# Reading a nanobody interface, replacement by replacement

A leucine on a loop of the target reaches into the starting nanobody, meeting both its side chains and its CDRs' hydrogen-bonding groups. That target is a secretion system C-terminal sorting domain-containing protein from Cytophagales. All structures and binding outcomes here are computed, so treat them as plausible estimates that no experiment has measured.

Target sequence: MYNKLIILTFALFLSMTAMAQEVNTNVVSAETSFYNSSVDLNKNRIEIYPNPAVEYVVVQINNSTLENAEFELHSLIGNEIKIDAENLGNGRYKIPVKNYATGYYFVVVKDEATRFKKAFRFLKN

Starting nanobody: QVQLQESGGGLVQPGGSLTLSCAASGYTDSIIAIGWFRQAPGKENEGVAAIDVDDNIPTYADSVKGRFTISRDNAKDTVYLRMNSLKPEDTAIYYCASGTEKDGLYTFYDYWGQGTQVTVSS

Numbering runs sequentially along each chain, without an antibody scheme. The leucine is Leu76, and with its neighbor Ile77 it forms a hydrophobic loop. Nearby target strands carry aromatic Tyr104 and Phe106 and positively charged Lys117 and Arg121.

Every replacement is in the binder. Each design is made from the current lead, initially the starting nanobody, and its replacements carry forward only if it takes the lead.

## Design 1

Does the design with Ile51 to Gly, Ile57 to Leu and Phe108 to Pro clear the bar set by the current lead? No, it is predicted to fall short.

Pro108 in CDR3 keeps the target's Phe106 and adds Ala119. In CDR2, however, Leu57 only grazes the target's Tyr104 and Leu123, where isoleucine sat snugly. Gly51 remains marginal, and the binder's Ala33 and Thr59 leave Leu76. Looser hydrophobic packing may explain the decline.

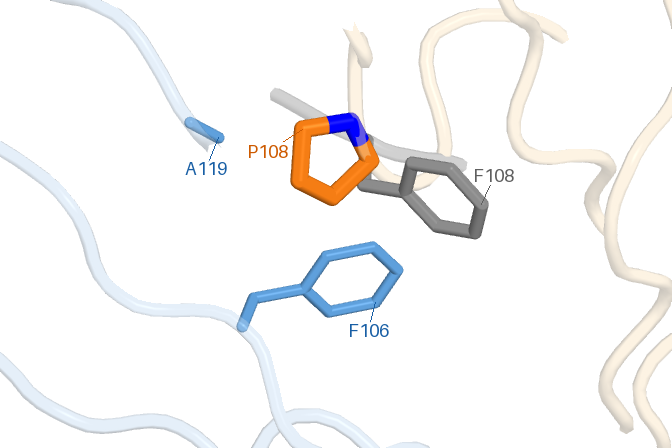
Phe108 to Pro near the target's Phe106 and Ala119, with the old side chain gray, the new one orange and target residues blue. Only one of the repeated predictions is pictured each time, with dashes for its possible hydrogen bonds; the discussion ignores those that don't recur across predictions.

## Design 2

Could Ala50 to Leu with Tyr109 to Gln boost binding? No, predicted binding drops sharply.

The model cannot place this binder reliably. In the lead, Ala50 in CDR2 rests against the target's Leu76, and Tyr109 in CDR3 hydrogen-bonds to that leucine's backbone. Both replacements alter its surroundings, but their effects cannot be separated.

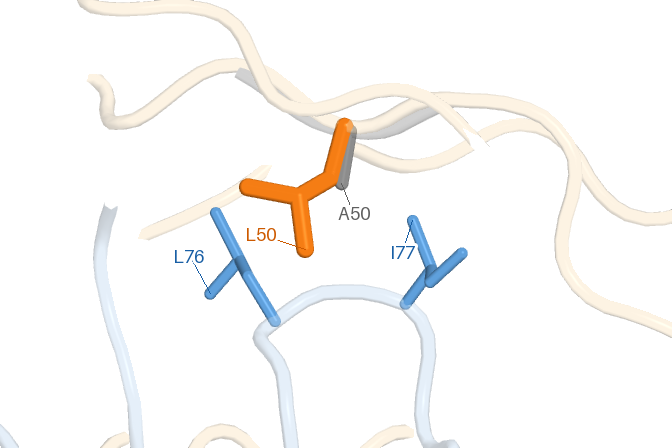
Ala50 to Leu, laid onto the earlier pose, near the target's Leu76 and Ile77.

## Design 3

Do Tyr106 to Glu and Tyr109 to Ile give better affinity than the current lead has? No, predicted affinity is far poorer.

Binder position 106, in CDR3, trades packing on the target's Lys117 for a salt bridge and backbone hydrogen bond with Arg121. Ile109 cannot hydrogen-bond through its side chain and loses Leu76. The new charge pair apparently does not compensate in this shifted pose.

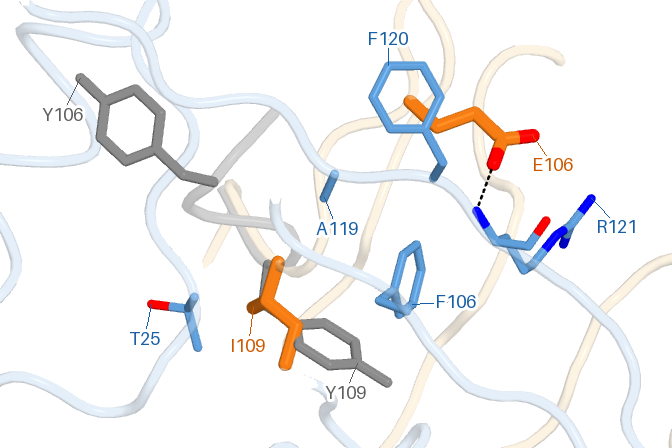
Tyr106 to Glu and Tyr109 to Ile, with the old binder on the new pose, near the target's Phe106, Ala119 and Arg121.

## Design 4

Does the design with Asp54 to Glu and Tyr109 to Asn measure up to the current lead? No, it is expected to bind less well.

Glu54 in CDR2 keeps the charge but loses the salt bridge to the target's Arg121, suggesting that length matters too. Asn109 makes no lasting contact, and the binder's Phe108 leaves the target's Phe106. Thr59 gains a hydrogen bond to the target's Tyr104 backbone, seemingly too little in return.

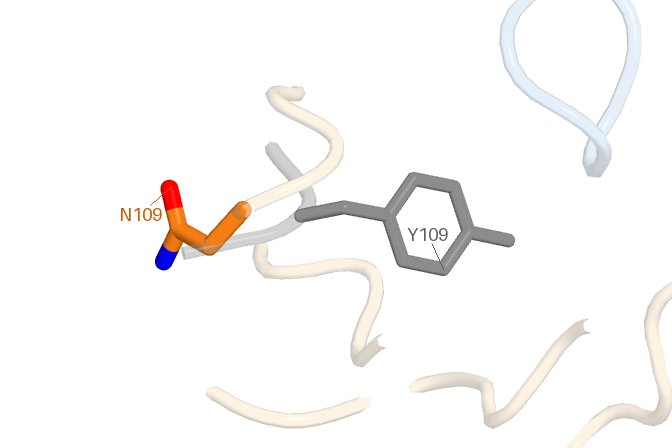
Tyr109 to Asn, with the old binder on the new pose and no target residue close enough to draw.

## Design 5

Could Gly104 to Ser with Tyr106 to Leu strengthen binding? No, predicted binding stays about level.

Leu106 lies against the target's Lys117 as tyrosine did, so an aromatic ring seems unnecessary for that contact. Ser104, also in CDR3, gives up only a glancing touch on Lys117 and Lys118.

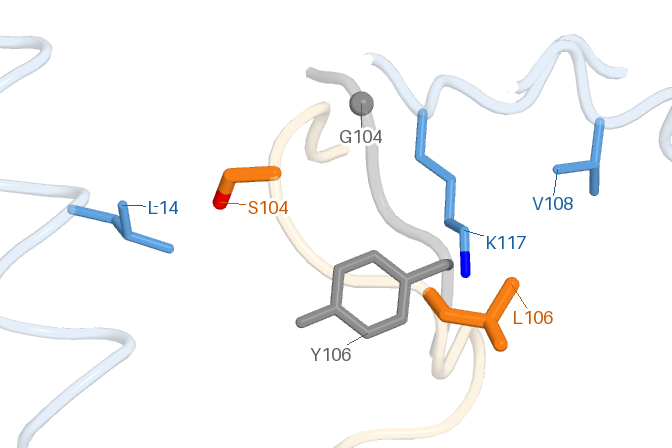
Tyr106 to Leu and Gly104 to Ser, with the old binder on the new pose, near the target's Val108 and Lys117.

## Design 6

Do Ala50 to Ile, Thr59 to Asp and Tyr106 to Trp improve on the current lead's affinity? No, modelled affinity is poorer.

Ile50 adds the target's Ile77, Asp59 hydrogen-bonds to that residue's backbone, and Trp106 moves from Lys117 to the target's Leu76, Phe106 and Arg121. The binder's Ala33 loses Leu76. These mostly added contacts do not explain the result, though a charge beside a hydrophobic loop may be costly.

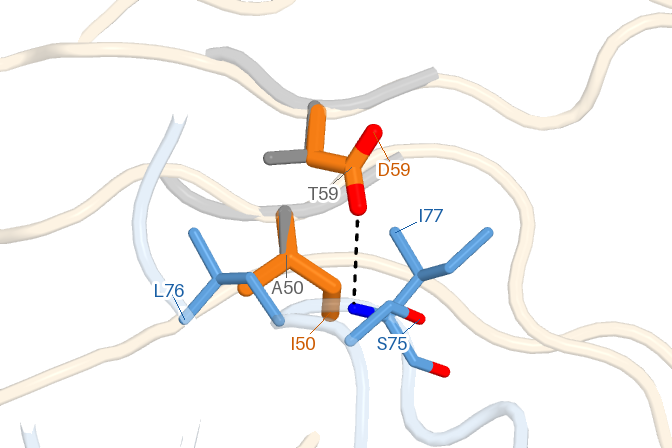
Thr59 to Asp and Ala50 to Ile, with the old binder on the new pose, near the target's Ser75, Leu76 and Ile77.

## Design 7

Does the design with Asp52 to Leu and Tyr109 to Phe hold its own against the current lead? No, it is predicted to fall far short.

No trustworthy pose emerges. Leucine removes the CDR2 carboxylate that pairs with the target's Arg121, and phenylalanine lacks the hydroxyl for bonding to Leu76. Losing both together may matter, without either being essential.

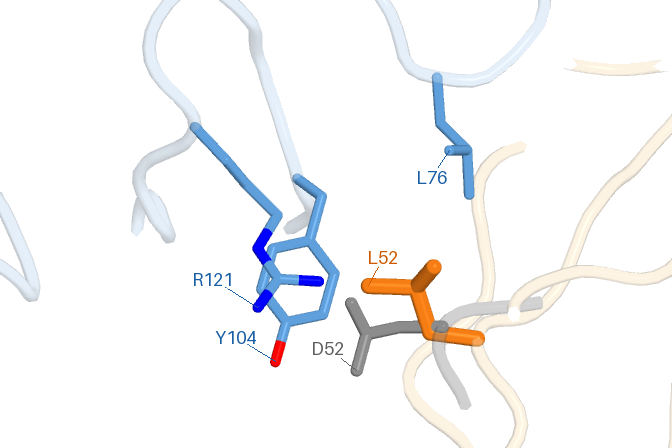
Asp52 to Leu near the target's Leu76, Tyr104 and Arg121.

## Design 8

Could Leu105 to Gly, Thr107 to Ile and Tyr109 to Ser boost binding? No, computed binding is much weaker.

None of the new CDR3 residues holds the target. Although Tyr106 reaches the target's Leu76, the binder's Asp54 loses Arg121 and its Phe108 loses the target's Phe106. Reshaping this loop seems to disturb contacts well beyond it.

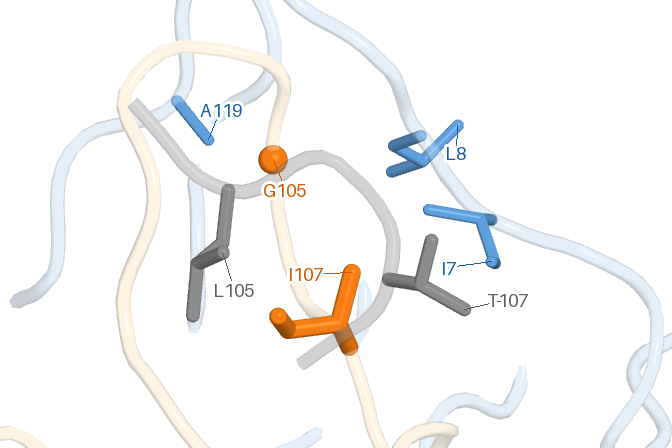
Leu105 to Gly and Thr107 to Ile, with the old binder on the new pose, near the target's Ile7, Leu8 and Ala119.

## Design 9

Do Val53 to Thr and Tyr106 to Asn give better affinity than the current lead has? Yes, predicted affinity improves, and this becomes the lead.

Thr53 in CDR2 just brushes the target's Arg121, and Asn106 scarcely reaches Lys117. The likely gain is indirect: the binder shifts, and its Phe108 settles onto the target's His74, Val108 and Ala119. Asp52 loses its salt bridge along the way.

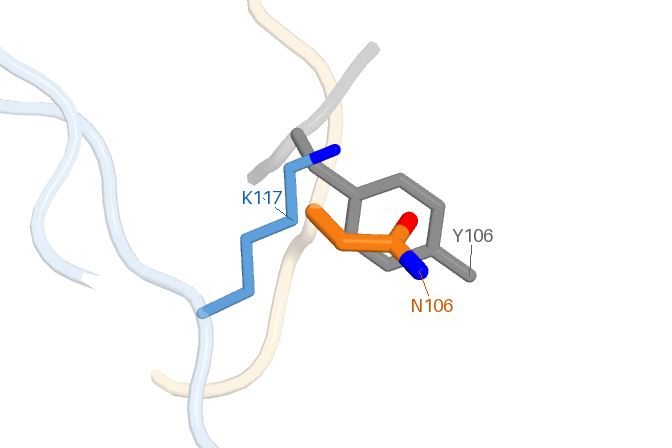
Tyr106 to Asn near the target's Lys117.

## Design 10

Does the design with Ala50 to Ser and Thr59 to Tyr clear the current lead's bar? No, it is predicted to miss by a wide margin.

Ser50 keeps the target's Leu76 but loses Ile77. Tyr59 spreads over Leu76, Ile77 and Gly103 and hydrogen-bonds to the target's Tyr104 backbone. A hydroxyl against leucine could be unfavorable, but the contacts hardly account for so large a drop.

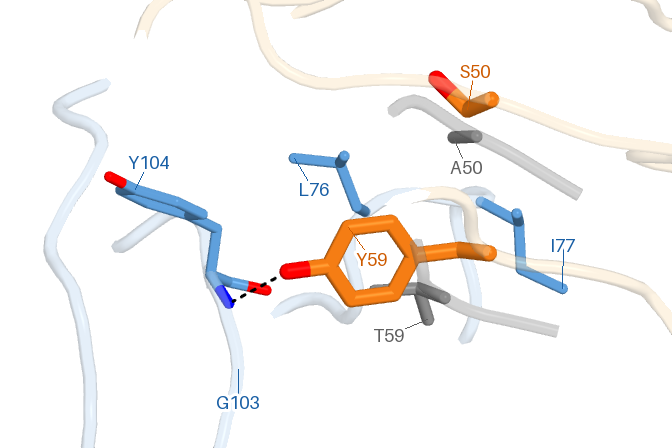
Thr59 to Tyr and Ala50 to Ser near the target's Leu76, Ile77, Gly103 and Tyr104.

## Design 11

Could Asn56 to Gly, Leu105 to Gln and Asn106 to Tyr strengthen binding? No, binding is expected to weaken.

Gly56 in CDR2 stays out of contact. Gln105 leans on the target's Lys118, Tyr106 covers the target's Phe106 and Ala119, and the binder's Asp52 regains Arg121. These gains leave the decline unexplained.

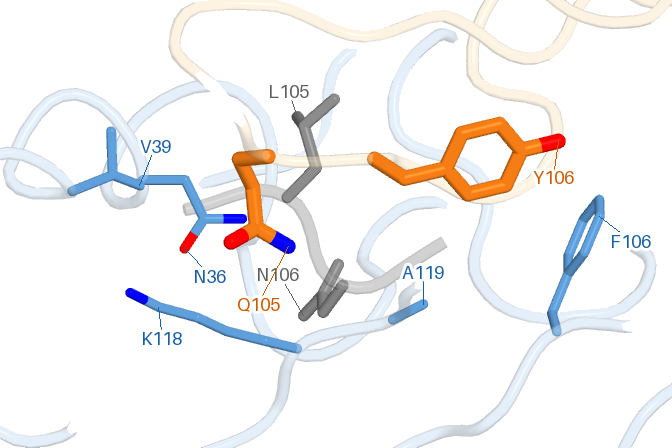
Asn106 to Tyr and Leu105 to Gln, with the old binder on the new pose, near the target's Phe106, Lys118 and Ala119.

## Design 12

Do Asp52 to Tyr and Asp55 to Pro improve on the current lead's affinity? No, modelled affinity is far poorer.

Tyr52 still meets the target's Tyr104, but Pro55 loses aspartate's hydrogen bond and most of its contact with that ring. The binder's Ile32 and Asp54 lose their bonds to Arg121, and Phe37 leaves Ile77. The polar network around CDR2 appears to unravel.

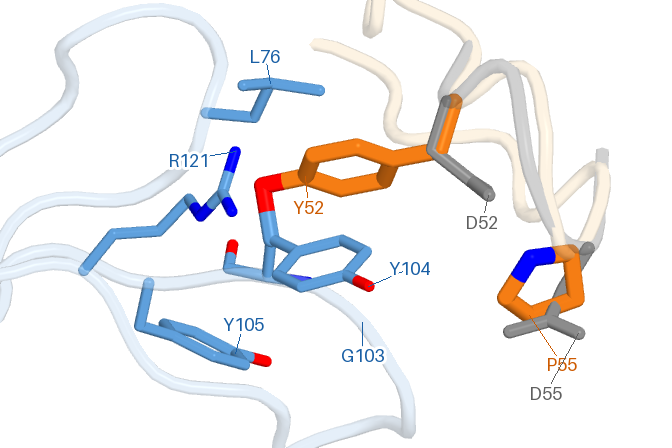
Asp52 to Tyr and Asp55 to Pro, with the old binder on the new pose, near the target's Leu76, Tyr104 and Arg121.

## Design 13

Does the design with Ala33 to Ser and Asn106 to Thr measure up to the current lead? Yes, it is predicted to surpass it, and it takes over.

Ser33 in CDR1 keeps the target's Leu76, and Thr106 only skims Lys117. The binder's Phe37 loses Ile77, but its Leu105 now nestles against the target's Phe106 and Ala119. That hydrophobic fit plausibly supplies the gain, though neither replacement can be credited alone.

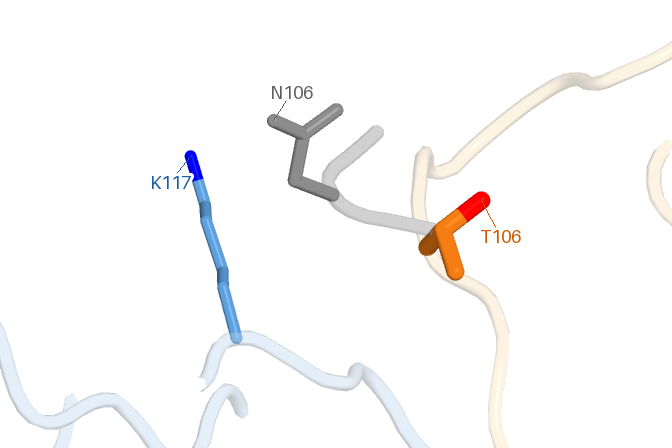
Asn106 to Thr near the target's Lys117.

## Design 14

Could Thr106 to Asn with Asp110 to Pro boost binding? No, predicted binding falls steeply.

The model finds no dependable arrangement. Neither original residue grips the target, and Asn106 was tolerated earlier. Proline may distort the end of CDR3, but no contacts are available to confirm this.

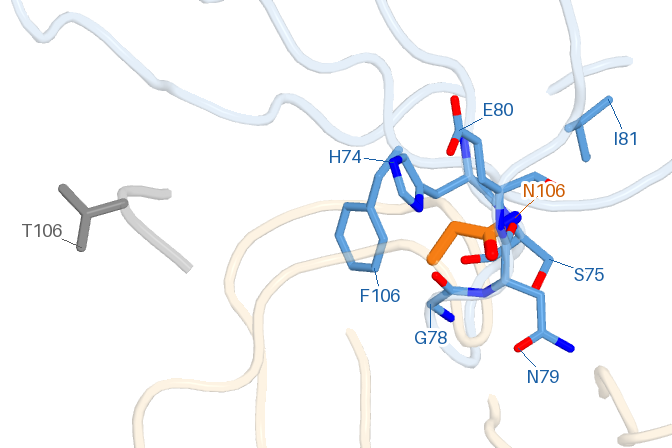
Thr106 to Asn, laid onto the earlier pose, near the target's His74, Ser75 and Phe106.

## Design 15

Do Ile51 to Val, Asp52 to Pro and Tyr109 to Glu give better affinity than the current lead has? Yes, computed affinity is better, making this the lead.

Val51 stays marginal, while Pro52's nonpolar ring spans the target's Leu76 and Tyr104. The binder's Ile57 gains Leu123, and Thr59 gains the target's Gly103 and a hydrogen bond to the Tyr104 backbone. Better CDR2 seating seems to outweigh losing Ile32's hold on Arg121 and Ser33's on Leu76. Glu109 makes no stable contact, so Tyr109's hydrogen bond is dispensable here.

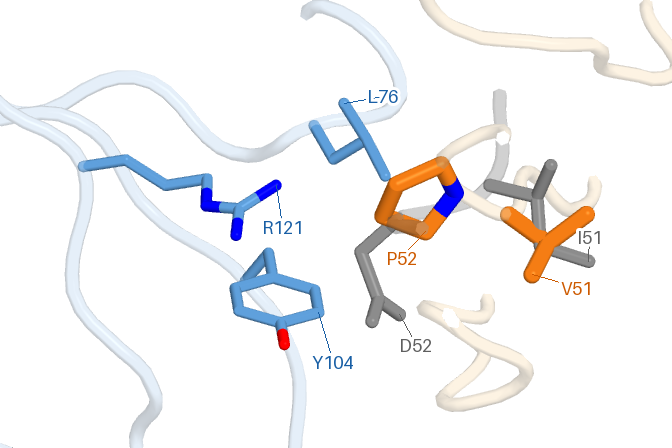
Asp52 to Pro and Ile51 to Val near the target's Leu76, Tyr104 and Arg121.

## Design 16

Does the design with Pro52 to Asp and Thr106 to Asn hold its own against the current lead? No, it is expected to fall far short.

Asp52 pairs with the target's Arg121 but leaves Leu76, and the binder's Asp54 loses its own salt bridge. Asn106 keeps the contacts that Thr106 now makes with the target's Leu76 and Phe106, adding a hydrogen bond. More polar side chains may suit this hydrophobic patch poorly.

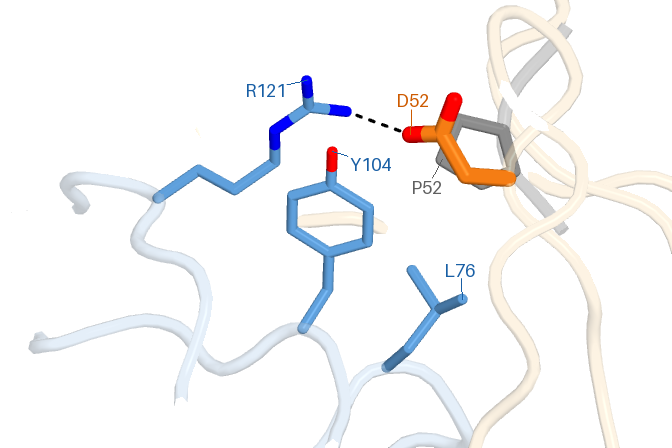
Pro52 to Asp near the target's Leu76, Tyr104 and Arg121.

## Design 17

Could Pro52 to Asp, Leu105 to Glu and Thr106 to Asn strengthen binding? No, modelled binding is much weaker.

The binder docks differently. Asp52 again trades the target's Leu76 for Arg121, Glu105 abandons the target's His74, Phe106 and Ala119, and Asn106 moves to Phe120. A charge probably fits badly in leucine's place, although design 16 drops steeply without it.

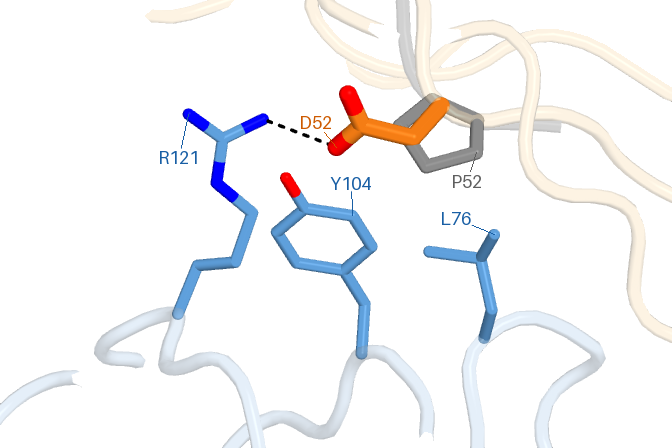
Pro52 to Asp, with the old binder on the new pose, near the target's Leu76, Tyr104 and Arg121.

## Design 18

Do Thr106 to Asn and Glu109 to Tyr improve on the current lead's affinity? No, predicted affinity is far poorer.

Tyr109 recovers its bond to the target's Leu76 backbone and touches Phe106, while Asn106 moves to Ala119 and Phe120. Despite gains at Ile77 and Arg121, the binder's Pro52, Ile57 and Thr59 lose Leu76, Leu123 and Gly103, respectively. The shift appears to undo CDR2's seating.

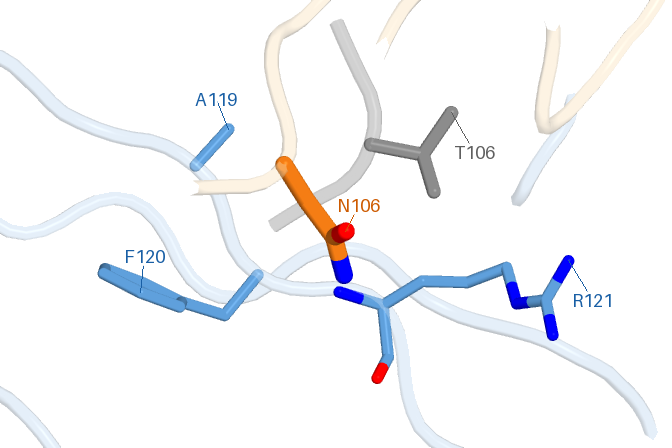
Thr106 to Asn, with the old binder on the new pose, near the target's Ala119, Phe120 and Arg121.

## What this target wants

Design 15 is the best overall, with a confidently modelled interface and far better predicted binding than the start. It carries Ala33 to Ser, Ile51 to Val, Asp52 to Pro, Val53 to Thr, Tyr106 to Thr and Tyr109 to Glu.

Final nanobody: QVQLQESGGGLVQPGGSLTLSCAASGYTDSIISIGWFRQAPGKENEGVAAVPTDDNIPTYADSVKGRFTISRDNAKDTVYLRMNSLKPEDTAIYYCASGTEKDGLTTFEDYWGQGTQVTVSS

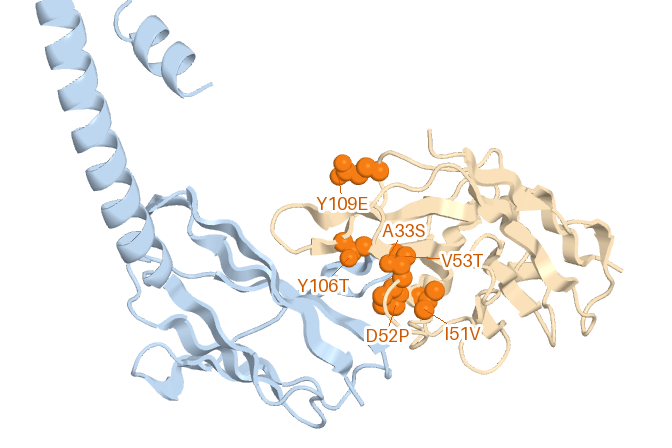
The final complex, with the target pale blue, the binder pale orange and side chains that differ from the start as orange spheres.

The predictions favor compact side chains around the target's Leu76: the binder's Ala50, Pro52, Thr59 and Thr106. They also favor hydrophobic Ile57 against the target's Tyr104 and Leu123, and Leu105 against its His74, Phe106 and Ala119.

The favored polar anchors are short aspartates, Asp54 for the target's Arg121 and Asp55 for its Tyr104. The binder's Thr59 and Asp103 add hydrogen bonds to the target's backbone at Tyr104 and Ala119.

Because replacements came in groups, individual warnings are tentative. The predictions lean against bulk at binder positions 50 and 59, charge at 105, proline at 55 or 110, and returning to Asp52 or Asn106 in the final setting. They give no reliable reward for extra salt bridges or hydrogen bonds, especially where these displace hydrophobic packing.